Nanobody replacements against the nucleoid-associated protein BWX81_00619

The target was the nucleoid-associated protein BWX81_00619 from Spirochaetota: MDLSNIFDMLKNPQALKMQAEEMQRKINAIRATGQAGGGMVKITLSGNMELLECLISPELSDIKDIPLLQDLIRAAHHDAAEKIKEAIQKEFAGSLGEFSTGIPFGNFPGNFKGTEV

The starting nanobody, numbered sequentially along its chain, was: EVQLVESGGGLVQPGGSLRLSCAASGRTSSIIAAAWFRQAPGQEREFVAGIIAGNGRTLYADSVRGRFTNSRDNSKNTLYLQMNSLRAEDTAVYYCAALALEYDAGTGQFAFYVYWGQGTLVTVSS

The predicted pose of the binder on its target:
């Protein structure tokens, strides 16, 4: 999508819908793996925060300390979620470079509803 | 969400000038571009002038180039349209529009939203 024609998109709901769908496809394709315990627990999330994998090292196959395993899982998930946020921000800046240089993306927008798209 | 309110419309003689204002409120940090459109009776809404939020770059329809100037005041979240050398053909309801890019954490999706003001009438007549 050539974003240099952004003003034509404001009047054309079909072009705006197509751009939104393309960005959503890019987000859905993002994967990030977080880890904890030096890699003994690894969690992979998608860009829409779906849990795709939870890998537990065989070194933990006889674990007796269930609260420790729970903590490692929570930590790995947190690490994956932060990496997903960073990847979405990077993808977004690359797609909207000149449009987004004056907009801080460290704070993702909250829940908003527009009138179209 | 973003709300847009236009003002500054009115009756003016040919050759005259008007300045339109569009005040934005709400989640204005999500706006990536803003523009003026106009609609004469029986006509489709047409692009007049636009501005990109990040770098301030402007674009004009050929019918208004050299006569209209689009500008902004980021401290007031306000977009302006200075209209000079007005002609009868400029008579229309003028609308402010904003394009926003937002992330919805509930769905995990980015989306584009278009917000429109309610319009301000400009009449150019003798």
């Amino acid at each position: 999508m050539d974003l240099s024609n952004i003003f034509d998109m404001l009047k054309n709901p079909q072009a705006l819908k197509m751009q939104a769908e393309e960005m959503q496809r890019k987000i859905n394709a993002i994967r990030a793996t977080g880890q904890a315990g030096g890699g003994m627990v690894k969690i992979t999330l998608s860009g829409n925060m779906e849990l795709l994998e939870c890998l537990i090292s065989p070194e933990l196959s006889d674990i007796k300390d269930i609260p420790l395993l729970q903590d490692l899982i929570r930590a790995a998930h947190h690490d994956a979620a932060e990496k997903i946020k960073e990847a979405i921000q990077k993808e977004f800046a690359g797609s909207l470079g000149e449009f987004s240089t004056g907009i801080p993306f460290g704070n993702f927008p909250g829940n908003f509803k527009g009138t179209e798209v | 969400e973003v709300q847009l309110v236009e003002s500054g419309g009115g009756l003016v003689q040919p050759g005259g000038s008007l300045r339109l204002s569009c005040a934005a409120s709400g989640r204005t940090s999500s706006i990536i571009a803003a523009a003026w459109f106009r609609q004469a009776p029986g006509q489709e809404r047409e692009f007049v002038a636009g501005i990109i939020a990040g770098n301030g770059r402007t674009l004009y329809a050929d019918s208004v180039r050299g006569r209209f100037t689009n500008s902004r005041d980021n401290s007031k979240n306000t977009l302006y349209l200075q209209m000079n050398s007005l002609r009868a053909e400029d008579t229309a309801v003028y609308y402010c529009a904003a394009l926003a890019l937002e992330y919805d954490a509930g769905t995990g999706q980015f989306a584009f939203y278009v917000y429109w003001g309610q319009g301000t009438l400009v009449t150019v007549s003798s």

All structures and outcomes below were computed predictions, and none was measured experimentally.

The first mutant, F110L in CDR3, ranked far higher than the starting nanobody, which could not be placed on the target with confidence. L110 lay against target A20, M23 and F92, and its backbone hydrogen-bonded to target Q24. Leucine probably fitted this hydrophobic patch more easily than phenylalanine in the loop as it then stood. This mutant became the parent sequence.

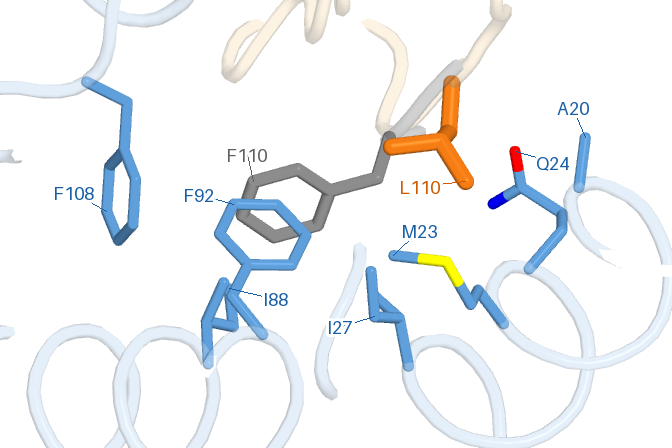
F110L beside target A20, M23, Q24 and F92, with the old side chain gray, the new one orange and target residues blue. Dashes in these pictures mark polar contacts in a single prediction; only those that persist from model to model count as bonds in the text.

L110A was predicted to bind more weakly and was not kept. Alanine preserved the backbone hydrogen bond to target Q24 but lost target A20, M23 and F92. Binder L101 picked up target M23, which apparently did not make up for the missing side chain.

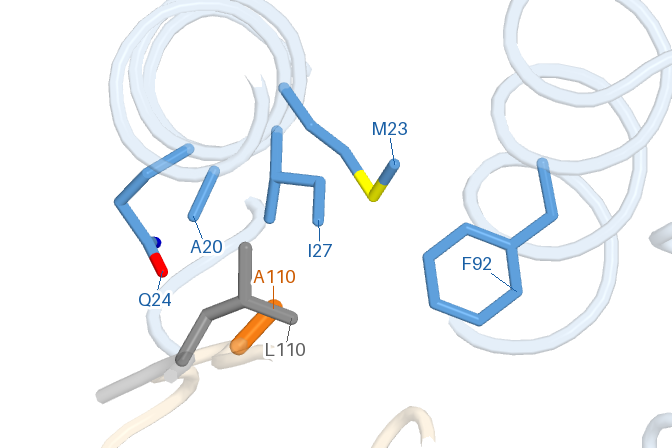
L110A with target A20, M23, Q24 and F92.

Predicted affinity decreased with A97W/T107S. Where A97 had only grazed target L10, tryptophan pressed against F7 and L10, while S107 lost a faint contact with target N48. The nanobody shifted and gained CDR3 contacts, but binder F37 and R45 let go of target K11, and binder L99 of target L10. The bulky ring may have pushed these neighbors away, though it was not tested alone.

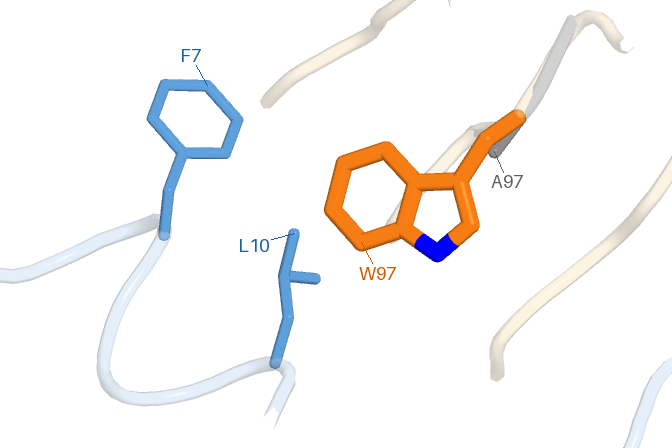
A97W near target F7 and L10, with the old binder laid onto the new pose.

G50S/Y103Q/G106L gave a large predicted loss. Binder Y103 had covered target I27, I88 and F92, whereas glutamine met target P109 instead. S50 leaned on target F7, and L106 found no lasting partner. The pose moved, separating binder R45, F47 and L99 from target K11, F7 and L16, respectively. Taking an aromatic ring off a hydrophobic surface was a plausible cause, although the other replacements may have contributed.

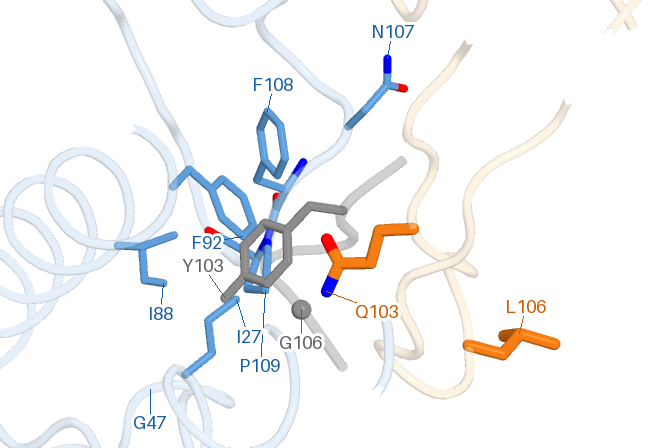
Y103Q and G106L with target I27, I88, F92 and P109.

S29N in CDR1 left predicted affinity about the same and was not carried forward. Serine had made no steady contact, and asparagine only brushed target P104 and F112, as might be expected at the rim of an interface.

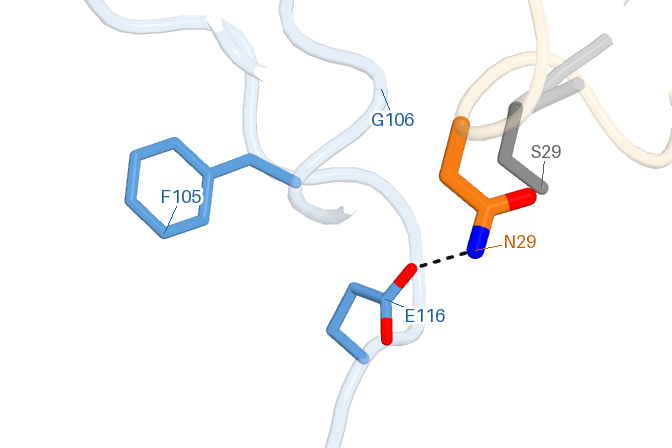
S29N with target F105, G106 and E116.

The I32Q mutant ranked lower than the parent sequence. Both side chains lightly touched target L96 and F99, and glutamine also reached S100. However, the pose shifted, and binder A33, I52 and Y103 lost target F99, E98 and F92, respectively. A polar amide may have been poorly suited to these nonpolar neighbors.

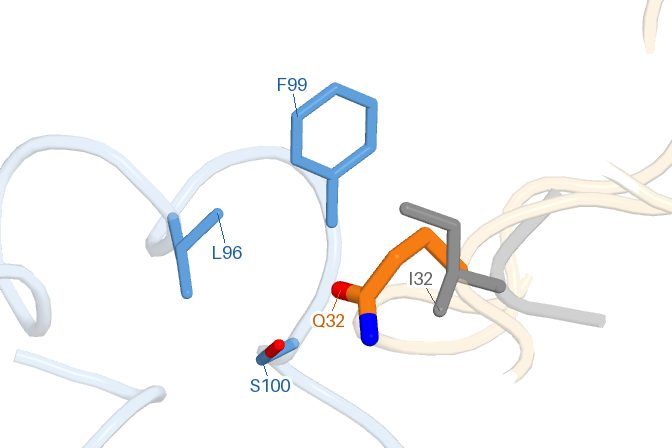
I32Q beside target L96, F99 and S100.

I52Y/G108Q was predicted to destabilize the complex. Tyrosine kept target E98 and F99, exchanged target L3 for I6 and F7, and hydrogen-bonded to the backbone of target S4. Q108 lost the backbone hydrogen bond that glycine had made to target Q24. In the shifted pose, binder A33, L59 and Y103 also parted from target F99, L3 and I88, respectively. These losses seemed to outweigh the new tyrosine contacts.

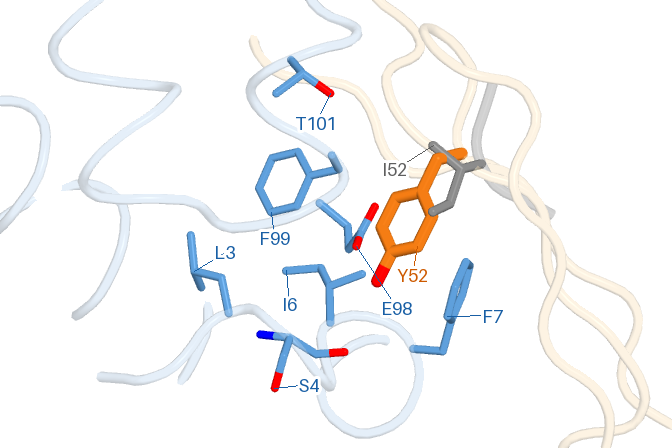
I52Y among target L3, S4, I6, F7, E98 and F99.

Y103F/G106S was predicted to bind more tightly. F103 retained target I88 and F92 and traded target I27 for F105, while S106 made a glancing contact with target M49 where glycine had made none. A ring without the hydroxyl may have suited this nonpolar surface better, but neither replacement was tested alone. Both joined F110L in the parent sequence.

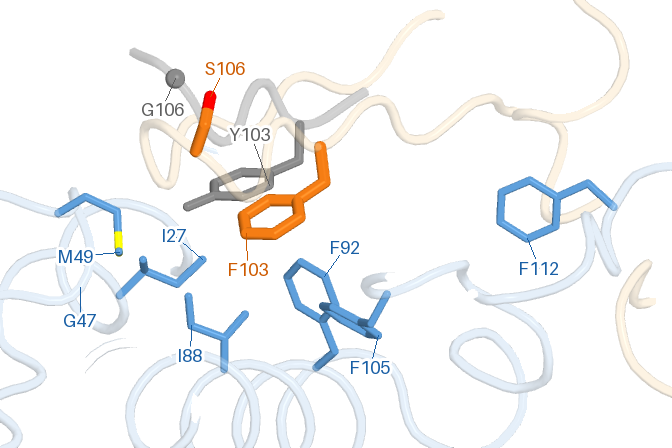
Y103F and G106S with target I27, M49, I88, F92 and F105.

I52V/F112L ranked about level with the new parent sequence and was not adopted. V52 held target F99 but lost E98. Binder F112 had rested on target A20, M23 and L96, whereas leucine sat against target Q19 and A20. Together, the two smaller hydrophobic side chains appeared to be tolerated.

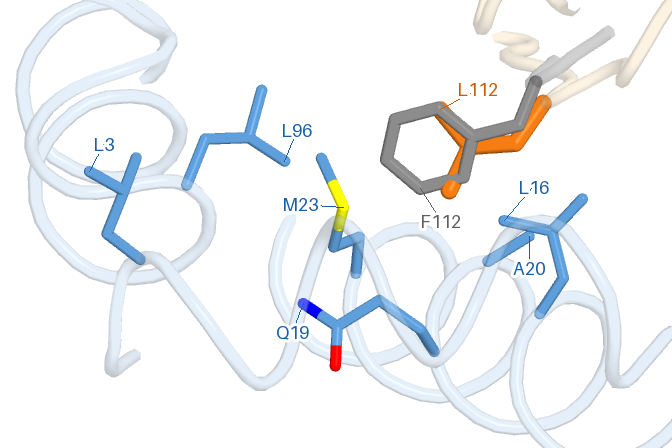
F112L with target Q19, A20, M23 and L96.

With I52V/L110F, predicted affinity decreased sharply. In the parent sequence, I52 had contacted target E98 and F99, and L110 target A20, M23, Q24 and F92. The mutant had no reliable pose to compare. Because valine had been tolerated in the previous mutant, suspicion fell on the return of F110, which the poorly placed starting nanobody also carried.

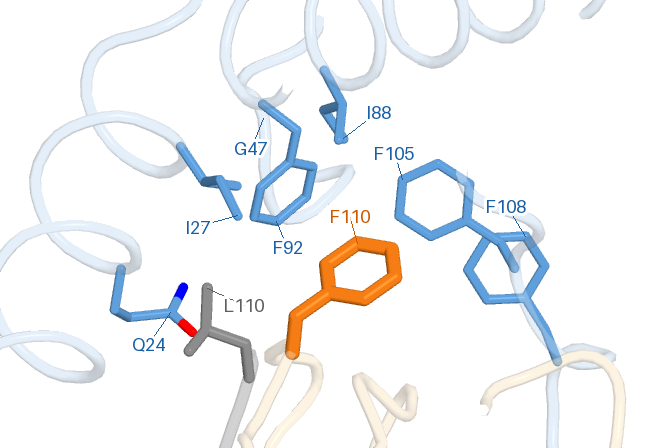
L110F with target Q24, I27, I88 and F92.

A97G made no appreciable difference to the ranking, and alanine was retained. Glycine gave up only a marginal contact with target L10, suggesting that the methyl group contributed little.

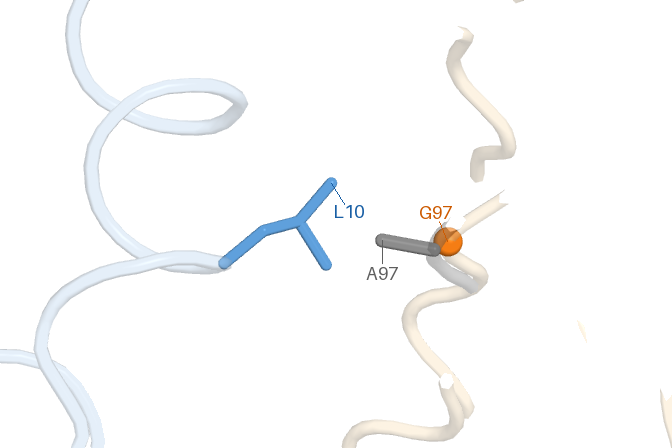
A97G beside target L10.

L101A/L110F/F112L brought a predicted gain and became the parent sequence. F110 kept leucine's contacts with target A20, M23 and F92 and the backbone hydrogen bond to Q24, and added target I27 and L96. A101 stayed on target I103 but released F92, and L112 lay on target Q19 and A20, vacating M23 and L96. Binder I32, R57 and F103 gained target G102, L3 and I27, respectively. The smaller residues at 101 and 112 probably made room for a ring that had fared badly alongside binder L101 and F112, though no single replacement could be credited.

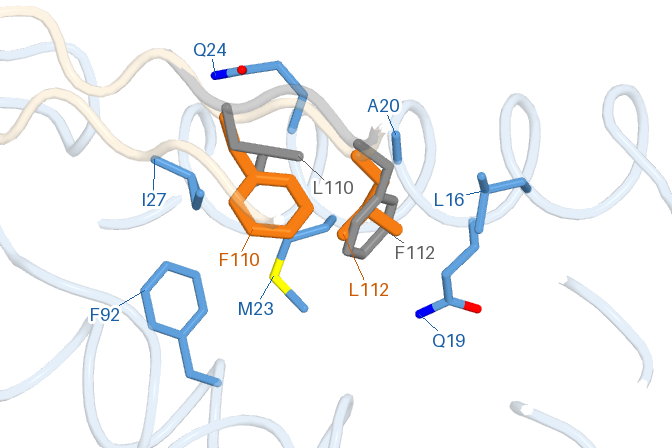
L110F and F112L with target Q19, A20, M23, Q24, I27 and F92.

R57K/A97I ranked lower. Lysine preserved the salt bridge to target E98 but lost arginine's contact with target L3. I97 sat more firmly on target L10 than alanine had, while binder F37 and W116 lost that same residue. As with A97W, a larger side chain at 97 may have displaced the framework.

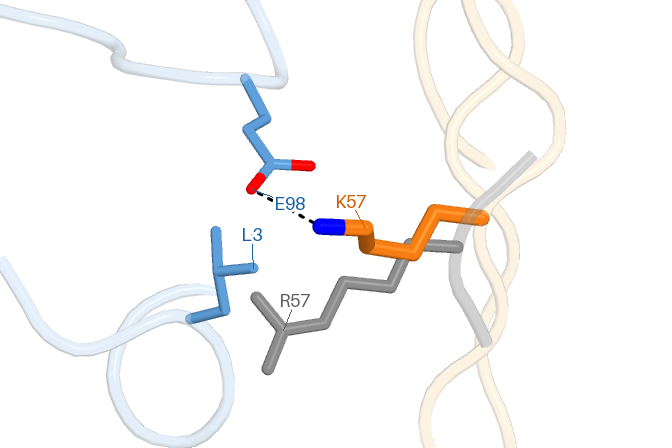
R57K with target L3 and E98.

I32V/G50M/R57I was predicted to bind far more weakly, and no dependable pose emerged. Binder I32 had lain against target F99, G102 and I103, G50 had been just within reach of target F7, and R57 had contacted target L3 and paired with E98. Isoleucine could not form that salt bridge, and methionine may have crowded target F7, but the effects could not be separated.

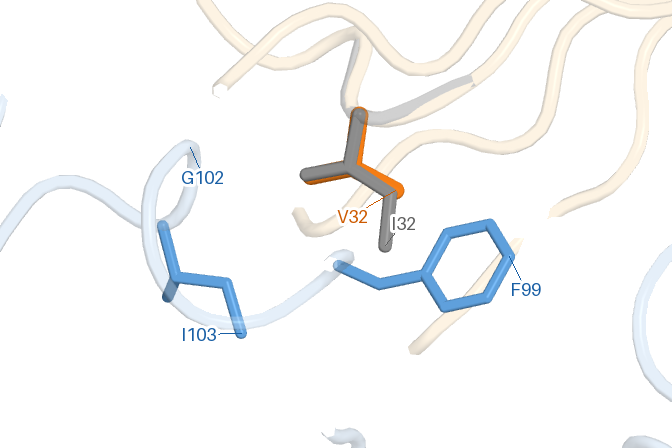
I32V near target F99, G102 and I103, with the mutant laid onto the earlier design's pose.

A predicted loss followed N55Y/T107V. Asparagine's hydrogen bond to target E98 gave way to a tyrosine contact with target T101, while V107 skimmed target N48 and M49 as threonine had. The pose shifted, and binder A101 lost target I103. The missing hydrogen bond was one possible reason for the decline.

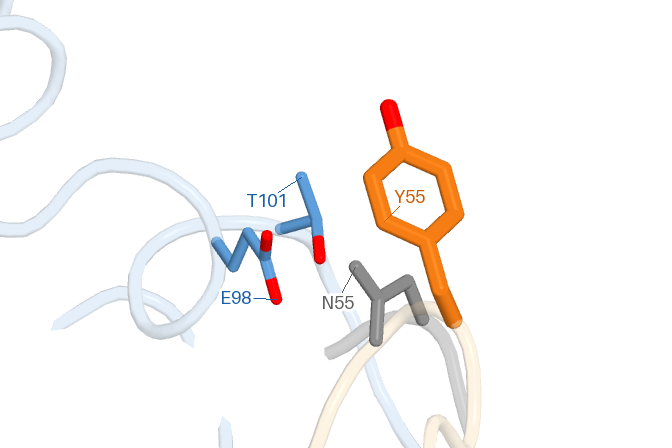
N55Y with target E98 and T101.

E102Y/A111E/Y113T left predicted affinity essentially unchanged, so the parent sequence stood. Unlike glutamate, Y102 rested on target P104 and G106, while binder positions 111 and 113 made no steady contact before or after. Binder F103 gained target F108 and a backbone hydrogen bond with target P104, and binder D104 hydrogen-bonded to target N107. These additions may have been offset as binder I32 lost target G102 and binder F103 lost target F92.

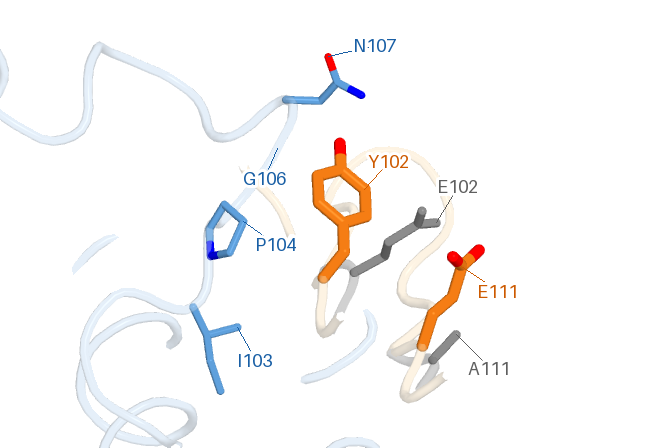
E102Y and A111E with target I103, P104, G106 and N107.

The best design overall carried L101A/Y103F/G106S/F112L, with position 110 back at its original phenylalanine. It ranked far higher than the start and had a confidently predicted interface. Its sequence was: EVQLVESGGGLVQPGGSLRLSCAASGRTSSIIAAAWFRQAPGQEREFVAGIIAGNGRTLYADSVRGRFTNSRDNSKNTLYLQMNSLRAEDTAVYYCAALAAEFDASTGQFALYVYWGQGTLVTVSS

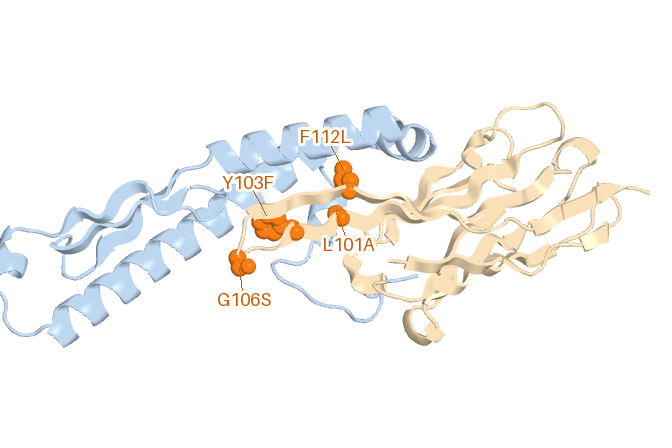
The final complex, with the target pale blue, the binder pale orange and side chains that differ from the start as orange spheres.

The predictions favored a hydrophobic CDR3 with side chains sized to fit together. Binder F103 and F110 covered target A20, M23, I27, I88, F92, L96 and F105 between them, and the backbones of binder G108 and F110 hydrogen-bonded to target Q24. Leucine was favored at 110 alongside binder L101 and F112, and phenylalanine only alongside the smaller A101 and L112. Elsewhere, binder A33, A35, F47 and L59 surrounded target F7, and binder F37, L99, V114 and W116 gathered around target L10, with binder R45 bonded to target K11. Nonpolar residues at binder 32 and 52 met target F99, while binder N55 and R57 gave target E98 a hydrogen bond and a positive charge.

The predictions disfavored alanine at binder 110 and glutamine at 32. Judging only from combined replacements, they also favored keeping binder 50, 97 and 108 small, 103 aromatic, and N55 and R57 intact, and avoiding bulk that added local contacts at the cost of established ones.